# Reading a minibinder interface, one round at a time

A methionine projected from a helix of the target, its flexible, nonpolar side chain surrounded by charged neighbours. It belonged to a peptide chain release factor domain-containing protein from Flavobacteriales, for which a 94-residue minibinder had been designed. Nothing here was measured in a laboratory: structures and binding outcomes alike were computed.

Target sequence: MNTFTNMALLEKLAMIKLRFDDVAQQIIEPEVIADMKRYVKLNKEYKDLIPIVDAYKAYKTVCDNIDESNEILESEDDPEMKEMARMELDEAVPRKAEMEECIKVLLIPKDPEDSKNAVVEIRAGAGGDEASIFAGDLYRMYTRYCE

Starting binder: SPDRRLVVRIEVPDTSDPDLRALLRRAAYTAMEAIRSMNMIYVALELMDALGPMVERLGYTMEPRQDRREDALVIEIRDRSGRLLLQVRIRWED

Predicted structure:
């Protein structure tokens, strides 16, 4: 397991938490409540994010506990404290790995919608016309081949 | 179903740098594959997965944020001085 992958997962979940907090704020705003289509979409997103945010909180707690235990092993002289930290790591590291696998499943998109309403736009500076043409050509070839 | 579309906009101000061209190519390819899910958060996650190793190797930073004004998820890649090198905006358009 790559250490970068673990750090990247925590960063991804933090981004989901930011989105969750923003959606939670929007669904109580008068402009949103008055717009039934917008309220229904946001409320569904809010509810879909709850289990992921709950998993994030638990995962972050385990990650913080592991960091604390490692700090104790590095800085403490008391052999009994070090032994307790080692025992805690022996339990927490496998639990962290288990949580990571569960979270990966939670992040898999549910039933996909029709992708005909999907657009990738590229805006590029110097030399950008070539990059934009290349990206457009790849998108067109990919969608025709896979359809 | 609603008549809305999911839009991923990738902006790179200076493509004369081969490293930035490589990042743009990877972002564009990843976005075209991930956008088929029609899931805003999933697209952001796939982009972070695909770009993260390159960003780290090049010594850049990658930070996601929420743009409340446009209701967009934004991924920004910056160099060590904080200069914006690449921005991805993911949002629904009605």
């Amino acid at each position: 397991m790559n250490t970068f992958t673990n750090m990247a997962l925590l960063e991804k979940l933090a981004m989901i938490k930011l989105r969750f907090d923003d959606v939670a704020q929007q669904i109580i705003e008068p402009e949103v409540i008055a717009d039934m289509k917008r309220y229904v979409k946001l409320n569904k997103e809010y509810k879909d994010l709850i289990p992921i945010v709950d998993a994030y909180k638990a995962y972050k707690t385990v990650c913080d506990n592991i960091d604390e235990s490692n700090e104790i092993l590095e800085s403490e002289d008391d052999p009994e404290m070090k032994e307790m930290a080692r025992m805690e790591l022996d339990e927490a590291v496998p639990r962290k790995a288990e949580m990571e696998e569960c979270i990966k499943v939670l992040l898999i998109p549910k039933d996909p919608e029709d992708s005909k309403n999907a657009v990738v736009e590229i805006r590029a500076g110097a030399g950008g016309d070539e990059a934009s043409i290349f990206a457009g050509d790849l998108y067109r070839m990919y969608t025709r081949y896979c359809e | 179903s609603p008549d809305r579309r999911l839009v991923v906009r990738i902006e790179v101000p200076d493509t004369s740098d081969p490293d930035l061209r490589a990042l743009l190519r990877r972002a564009a390819y990843t976005a075209m594959e991930a956008i088929r899910s029609m899931n805003m958060i999933y697209v952001a996650l796939e982009l972070m997965d695909a770009l993260g190793p390159m960003v780290e190797r090049l010594g850049y930073t990658m930070e996601p944020r929420q743009d409340r004004r446009e209701d967009a998820l934004v991924i920004e890649i910056r160099d060590r001085s904080g200069r914006l090198l690449l921005q991805v905006r993911i949002r629904w358009e009605d």

That methionine was target M15. In the starting model, the binder's second helix and its second and third strands gathered around it. Elsewhere, the binder's first strand paired with the target strand running through V119 to R123, while its first helix lay against target V120, I122 and F134. Each round applied substitutions to the best design so far and was compared with it.

## Round 1: D3E/E56A

D3E/E56A scored about level with the starting design and was not kept. Binder D3, in the loop before the first strand, only grazed target N117. The longer glutamate kept the charge and also brushed target K37, without forming a firm contact. Position 56, in the second helix, had no lasting partner on the target as either glutamate or alanine, so there was probably little to gain or lose.

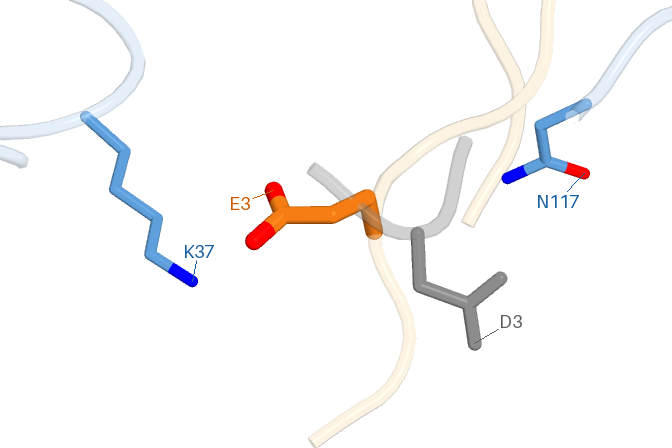
Binder D3E beside target K37 and N117, with the old side chain gray, the new one orange and target residues blue. The close-ups each come from a single predicted structure, whose polar contacts are dashed; the text follows the consensus of the predictions, so the two can differ.

## Round 2: T15A

T15A left predicted binding essentially unchanged, so the starting design stayed. The threonine, in the loop after the binder's first strand, had rested against target A124. Alanine merely skimmed A124 and G125, while binder A28 picked up target I122 and binder W92 reached target K41. Either the threonine contributed little, or these new contacts made up for it.

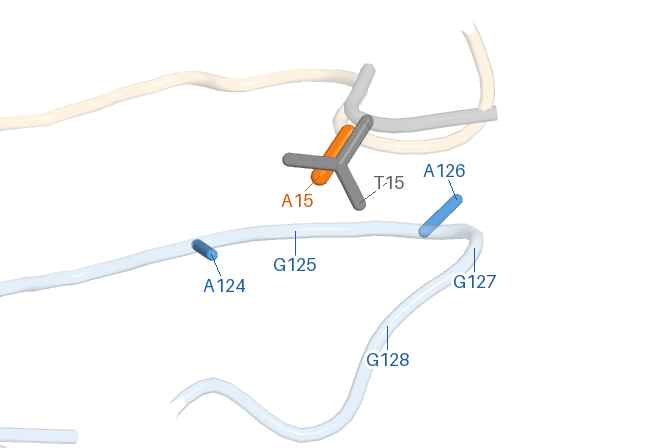
Binder T15A with target A124 through G128.

## Round 3: Q66M

Q66M was predicted to bind far better than the starting design. On the binder's second strand, glutamine had lain against target R19 and D22. Methionine kept both neighbours and added target L18, a helical turn from M15.

Methionine is similar to glutamine in length but replaces the polar amide with a nonpolar end. It probably covered the leucine and the hydrocarbon stem of the arginine without the cost of stripping water from an amide. The gain came even though binder T15 loosened from target A124 and binder S37 from target P109. Q66M became the best design so far.

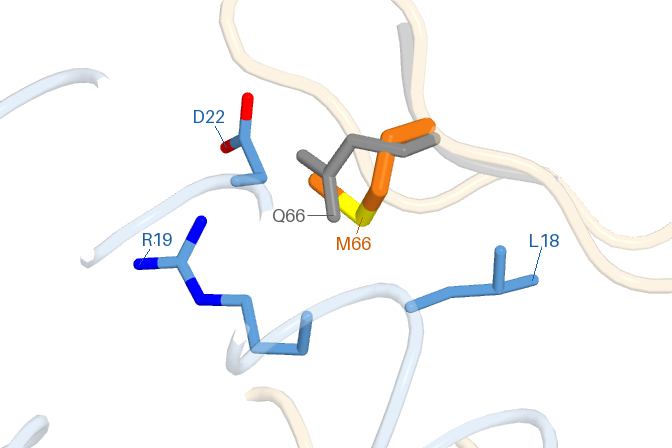
Binder Q66M with target L18, R19 and D22.

## Round 4: A31W

A31W scored below the Q66M design and was dropped. The alanine, in the binder's first helix, had sat against target V120. Tryptophan touched V120 and extended to target Y142, but the binder shifted. Despite some new contacts elsewhere, binder L6 lost its backbone hydrogen bond to target N117, L24 left target I122, and I35 left target A118. The large ring seemed to fit only by displacing its surroundings.

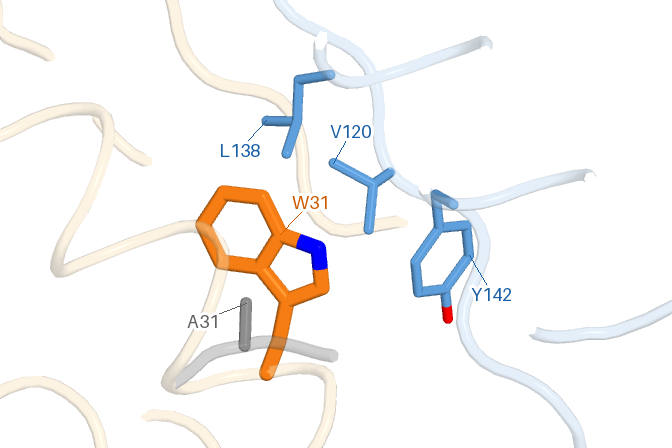
Binder A31W with target V120, L138 and Y142, the old binder overlaid on the new pose.

## Round 5: I35L/L73A

With I35L/L73A, the binder was predicted to bind worse, and neither substitution was retained. In the first helix, I35 had spanned target A118, V119 and V120, whereas leucine, which branches farther from the backbone, reached only A118. On the third strand, shortening L73 to alanine left just a faint touch on target M15. Both changes thinned the nonpolar packing, and either could have been responsible.

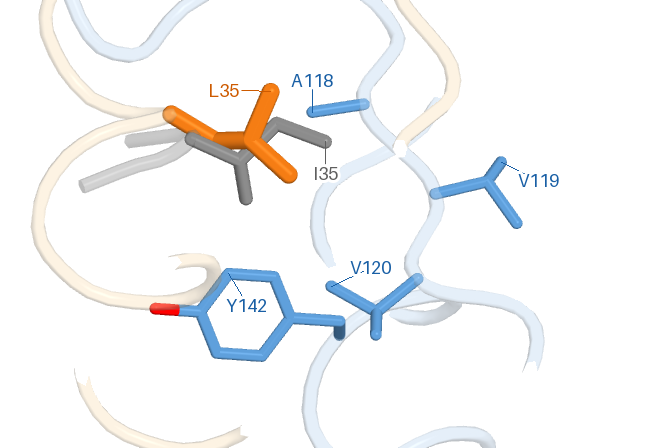
Binder I35L with target A118, V119, V120 and Y142.

## Round 6: E11R

E11R made no appreciable difference to the prediction and was not adopted. The glutamate on the binder's first strand had leaned on target R123, which the new arginine scarcely met. Reversing a charge beside an arginine might seem costly, but the glutamate had formed no salt bridge there, which may explain the tolerance.

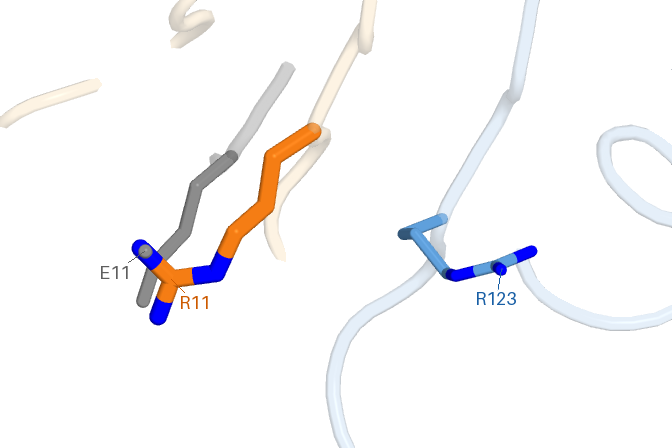
Binder E11R next to target R123.

## Round 7: P13A/Y42F

P13A/Y42F scored below the best design so far and was set aside. Binder P13, just past the first strand, had lightly touched target G125 and A126, and alanine brushed only G125. In the second helix, phenylalanine sat against target P109 as tyrosine had. These small contact changes did not explain the result, though the loss of proline's rigidity or tyrosine's hydroxyl might have mattered.

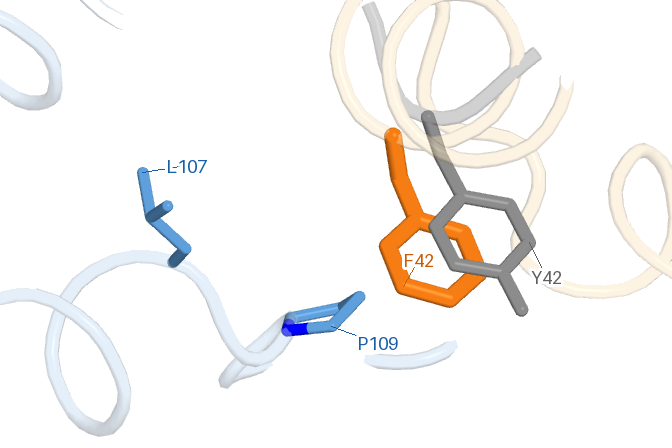
Binder Y42F with target L107 and P109.

## Round 8: V8Y/E56Y

V8Y/E56Y was predicted to bind far worse and was discarded. Binder V8 had stood in the middle of the paired strand, its backbone hydrogen-bonded to target V119 and E121, while E56 had only glanced off target T3 and F4. The variant could not be placed reliably on the target, so its contacts were unknown. A bulky tyrosine disrupting the strand pairing was a plausible cause, but V8Y was not tested alone.

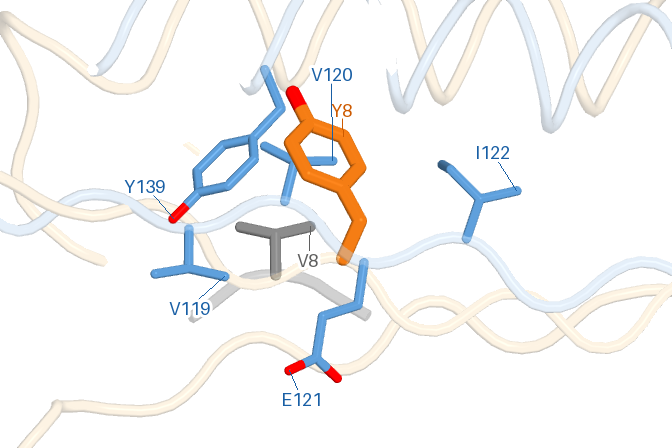
Binder V8Y, overlaid on the earlier design's pose, with target V119 through I122 and Y139.

## Round 9: T15L/M66Q

T15L/M66Q scored far below the best design so far, which therefore kept T15 and M66. Leucine in the binder's loop made new nonpolar contacts with target A124, A131 and F134. Meanwhile, the restored glutamine at position 66 held only target D22, giving up L18 and R19. Given round 3, losing the methionine was the likelier cause. Whatever the leucine contributed, it did not rescue the pair.

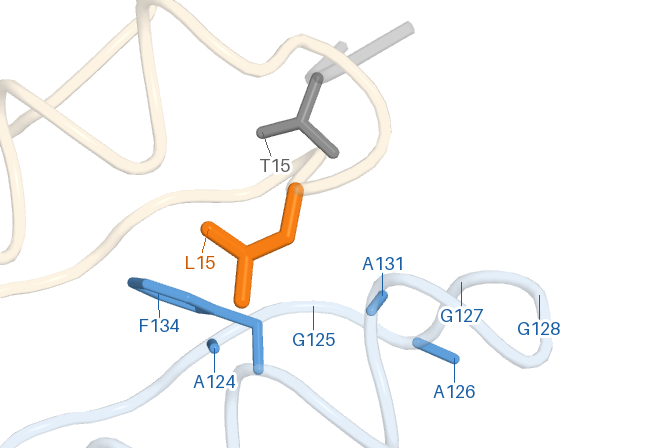
Binder T15L with target A124 through G128, A131 and F134.

## Round 10: V12D/S37I

The V12D/S37I variant was predicted to bind worse and went no further. At the end of the binder's first strand, V12 had made backbone hydrogen bonds with target R123 and G125. Aspartate, a poor strand former, kept only the link to R123. In the first helix, S37 had hardly reached target E113, whereas isoleucine made a backbone bond to it and lay against target P109 and P112. Fraying of the strand may have outweighed those additions, although the two effects were not separated.

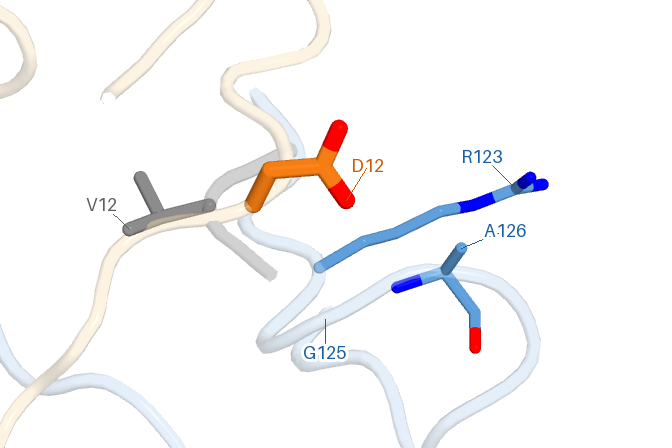
Binder V12D with target R123, G125 and A126.

## Round 11: M40G

M40G scored on a par with the best design so far, which stayed in place. The methionine, in the binder's second helix, had rested on target R19, and glycine made no persistent contact. The first strand also adjusted, with binder L6 losing its backbone bond to target N117 but settling against A118. This methionine appeared dispensable, perhaps because other binder residues also attended to R19.

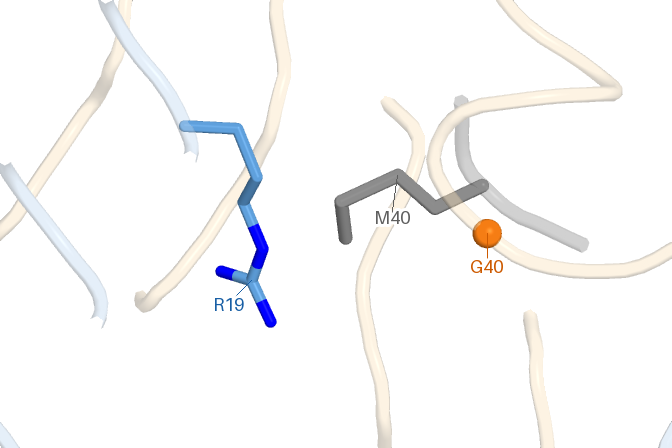
Binder M40G beside target R19.

## Round 12: D3G/Y29A

For D3G/Y29A, predicted binding was far worse, and the pair was rejected. Glycine removed binder D3's faint contact with target N117. In the first helix, Y29 had lain against target F134, but alanine only grazed target Y142. Binder M48 also lost touch with target K12. Removing an aromatic ring from a nonpolar patch seemed the more likely cause, though added flexibility from glycine could not be excluded.

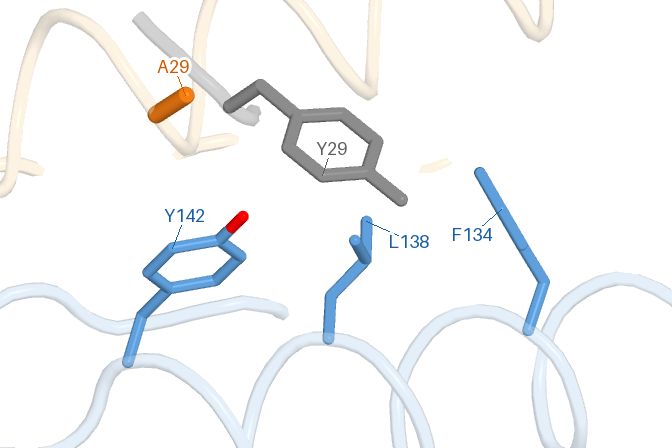
Binder Y29A with target F134, L138 and Y142.

## Round 13: M48K

M48K scored far below the best design so far and was not carried forward. From the binder's second helix, M48 had nestled among target E11, K12 and M15. No dependable arrangement of the complex emerged for lysine. Although it could in principle have paired with target E11, its charge was probably unwelcome against the nonpolar M15 and the positive K12.

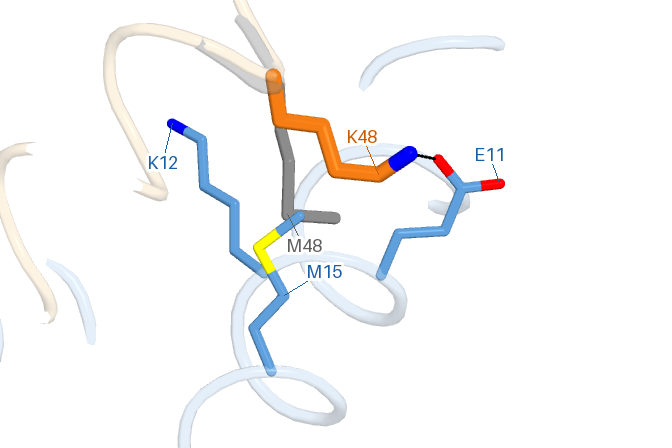
Binder M48K with target E11, K12 and M15.

## Round 14: M48N

M48N was also predicted to bind far worse, so the methionine stayed. The shorter, polar asparagine still met target M15 but no longer reached target E11 or K12. Since asparagine is neutral, charge alone could not account for both results at this position. Together they suggested a need for a side chain that was both long and nonpolar.

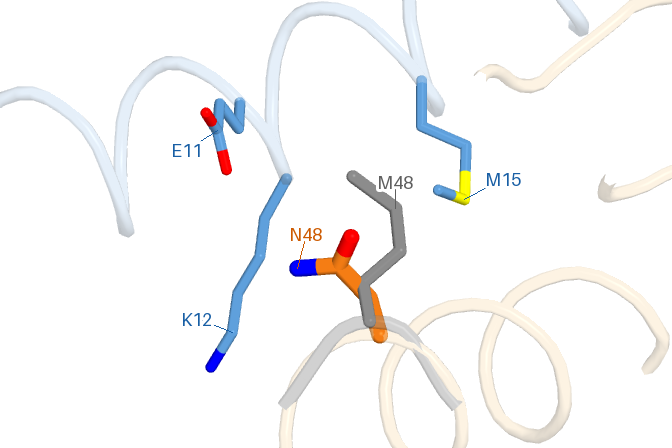
Binder M48N with target E11, K12 and M15.

## Round 15: D49S/P64Y

D49S/P64Y scored far below the best design so far and was abandoned. In the second helix, serine replaced D49's salt bridge to target K12 with a hydrogen bond. On the second strand, P64 had touched target M15, while tyrosine spread over target A14, M15 and L18 and hydrogen-bonded to the backbone of target E11. Broader contact was thus no guarantee of improvement. The lost charge pair, the lost proline constraint or crowding by the ring could each have contributed.

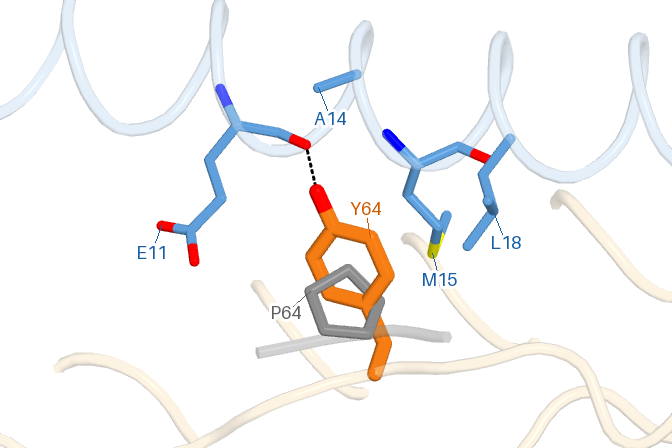
Binder P64Y with target E11, A14, M15 and L18.

## Round 16: E11D/M38G

E11D/M38G was predicted to bind better and became the best design so far. On the binder's first strand, the shorter aspartate drew back from target R123. In the loop between the binder's helices, M38 had lain across target S115, N117 and A118, whereas glycine only brushed E113 and S115.

Nearby, binder R36 gained a backbone hydrogen bond with target S115. Binder T15 also returned to target A124, while R4 and L6 lost their backbone bonds to target N117. Glycine may have let the neighbouring backbone approach the target loop more comfortably, but neither substitution was tested alone.

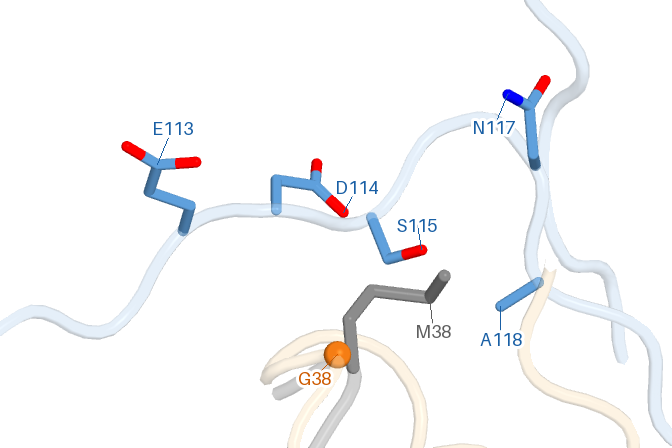
Binder M38G with target E113, D114, S115, N117 and A118.

## The resulting design and what the target wanted

The best design overall carried E11D/M38G/Q66M. It was predicted to bind far better than the start, with a confidently modelled interface.

Final binder: SPDRRLVVRIDVPDTSDPDLRALLRRAAYTAMEAIRSGNMIYVALELMDALGPMVERLGYTMEPRMDRREDALVIEIRDRSGRLLLQVRIRWED

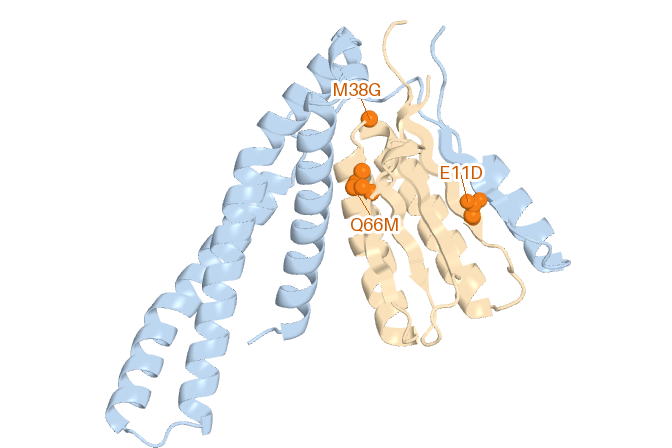
The whole final complex, with the target pale blue, the binder pale orange and the side chains that differ from the start as orange spheres.

Around target M15 and L18, the predictions favored long, nonpolar side chains. The clearest evidence, from single substitutions, was for methionine at binder positions 48 and 66. Binder L45, P64 and L73 added to this cover, and salt bridges bordered it, joining binder D49 to target K12, D71 to target R19, and R68 to target D22 and E29.

Along the target strand, the predictions favored continuous backbone pairing through binder L6, V8, I10 and V12. Beside it, they preferred a small residue at position 31. Paired substitutions suggested, less firmly, keeping valines at 8 and 12, an aromatic ring at 29, isoleucine at 35 and an acid at 49. Glycine at 38 was favored together with aspartate at 11, while positions 11, 15 and 40 each tolerated a lone substitution.

The predictions argued against polar or charged groups over the target's nonpolar helix patch, large rings in snug positions, and changes likely to fray the paired strand. Added contacts appeared to help only when the rest of the interface could accommodate them.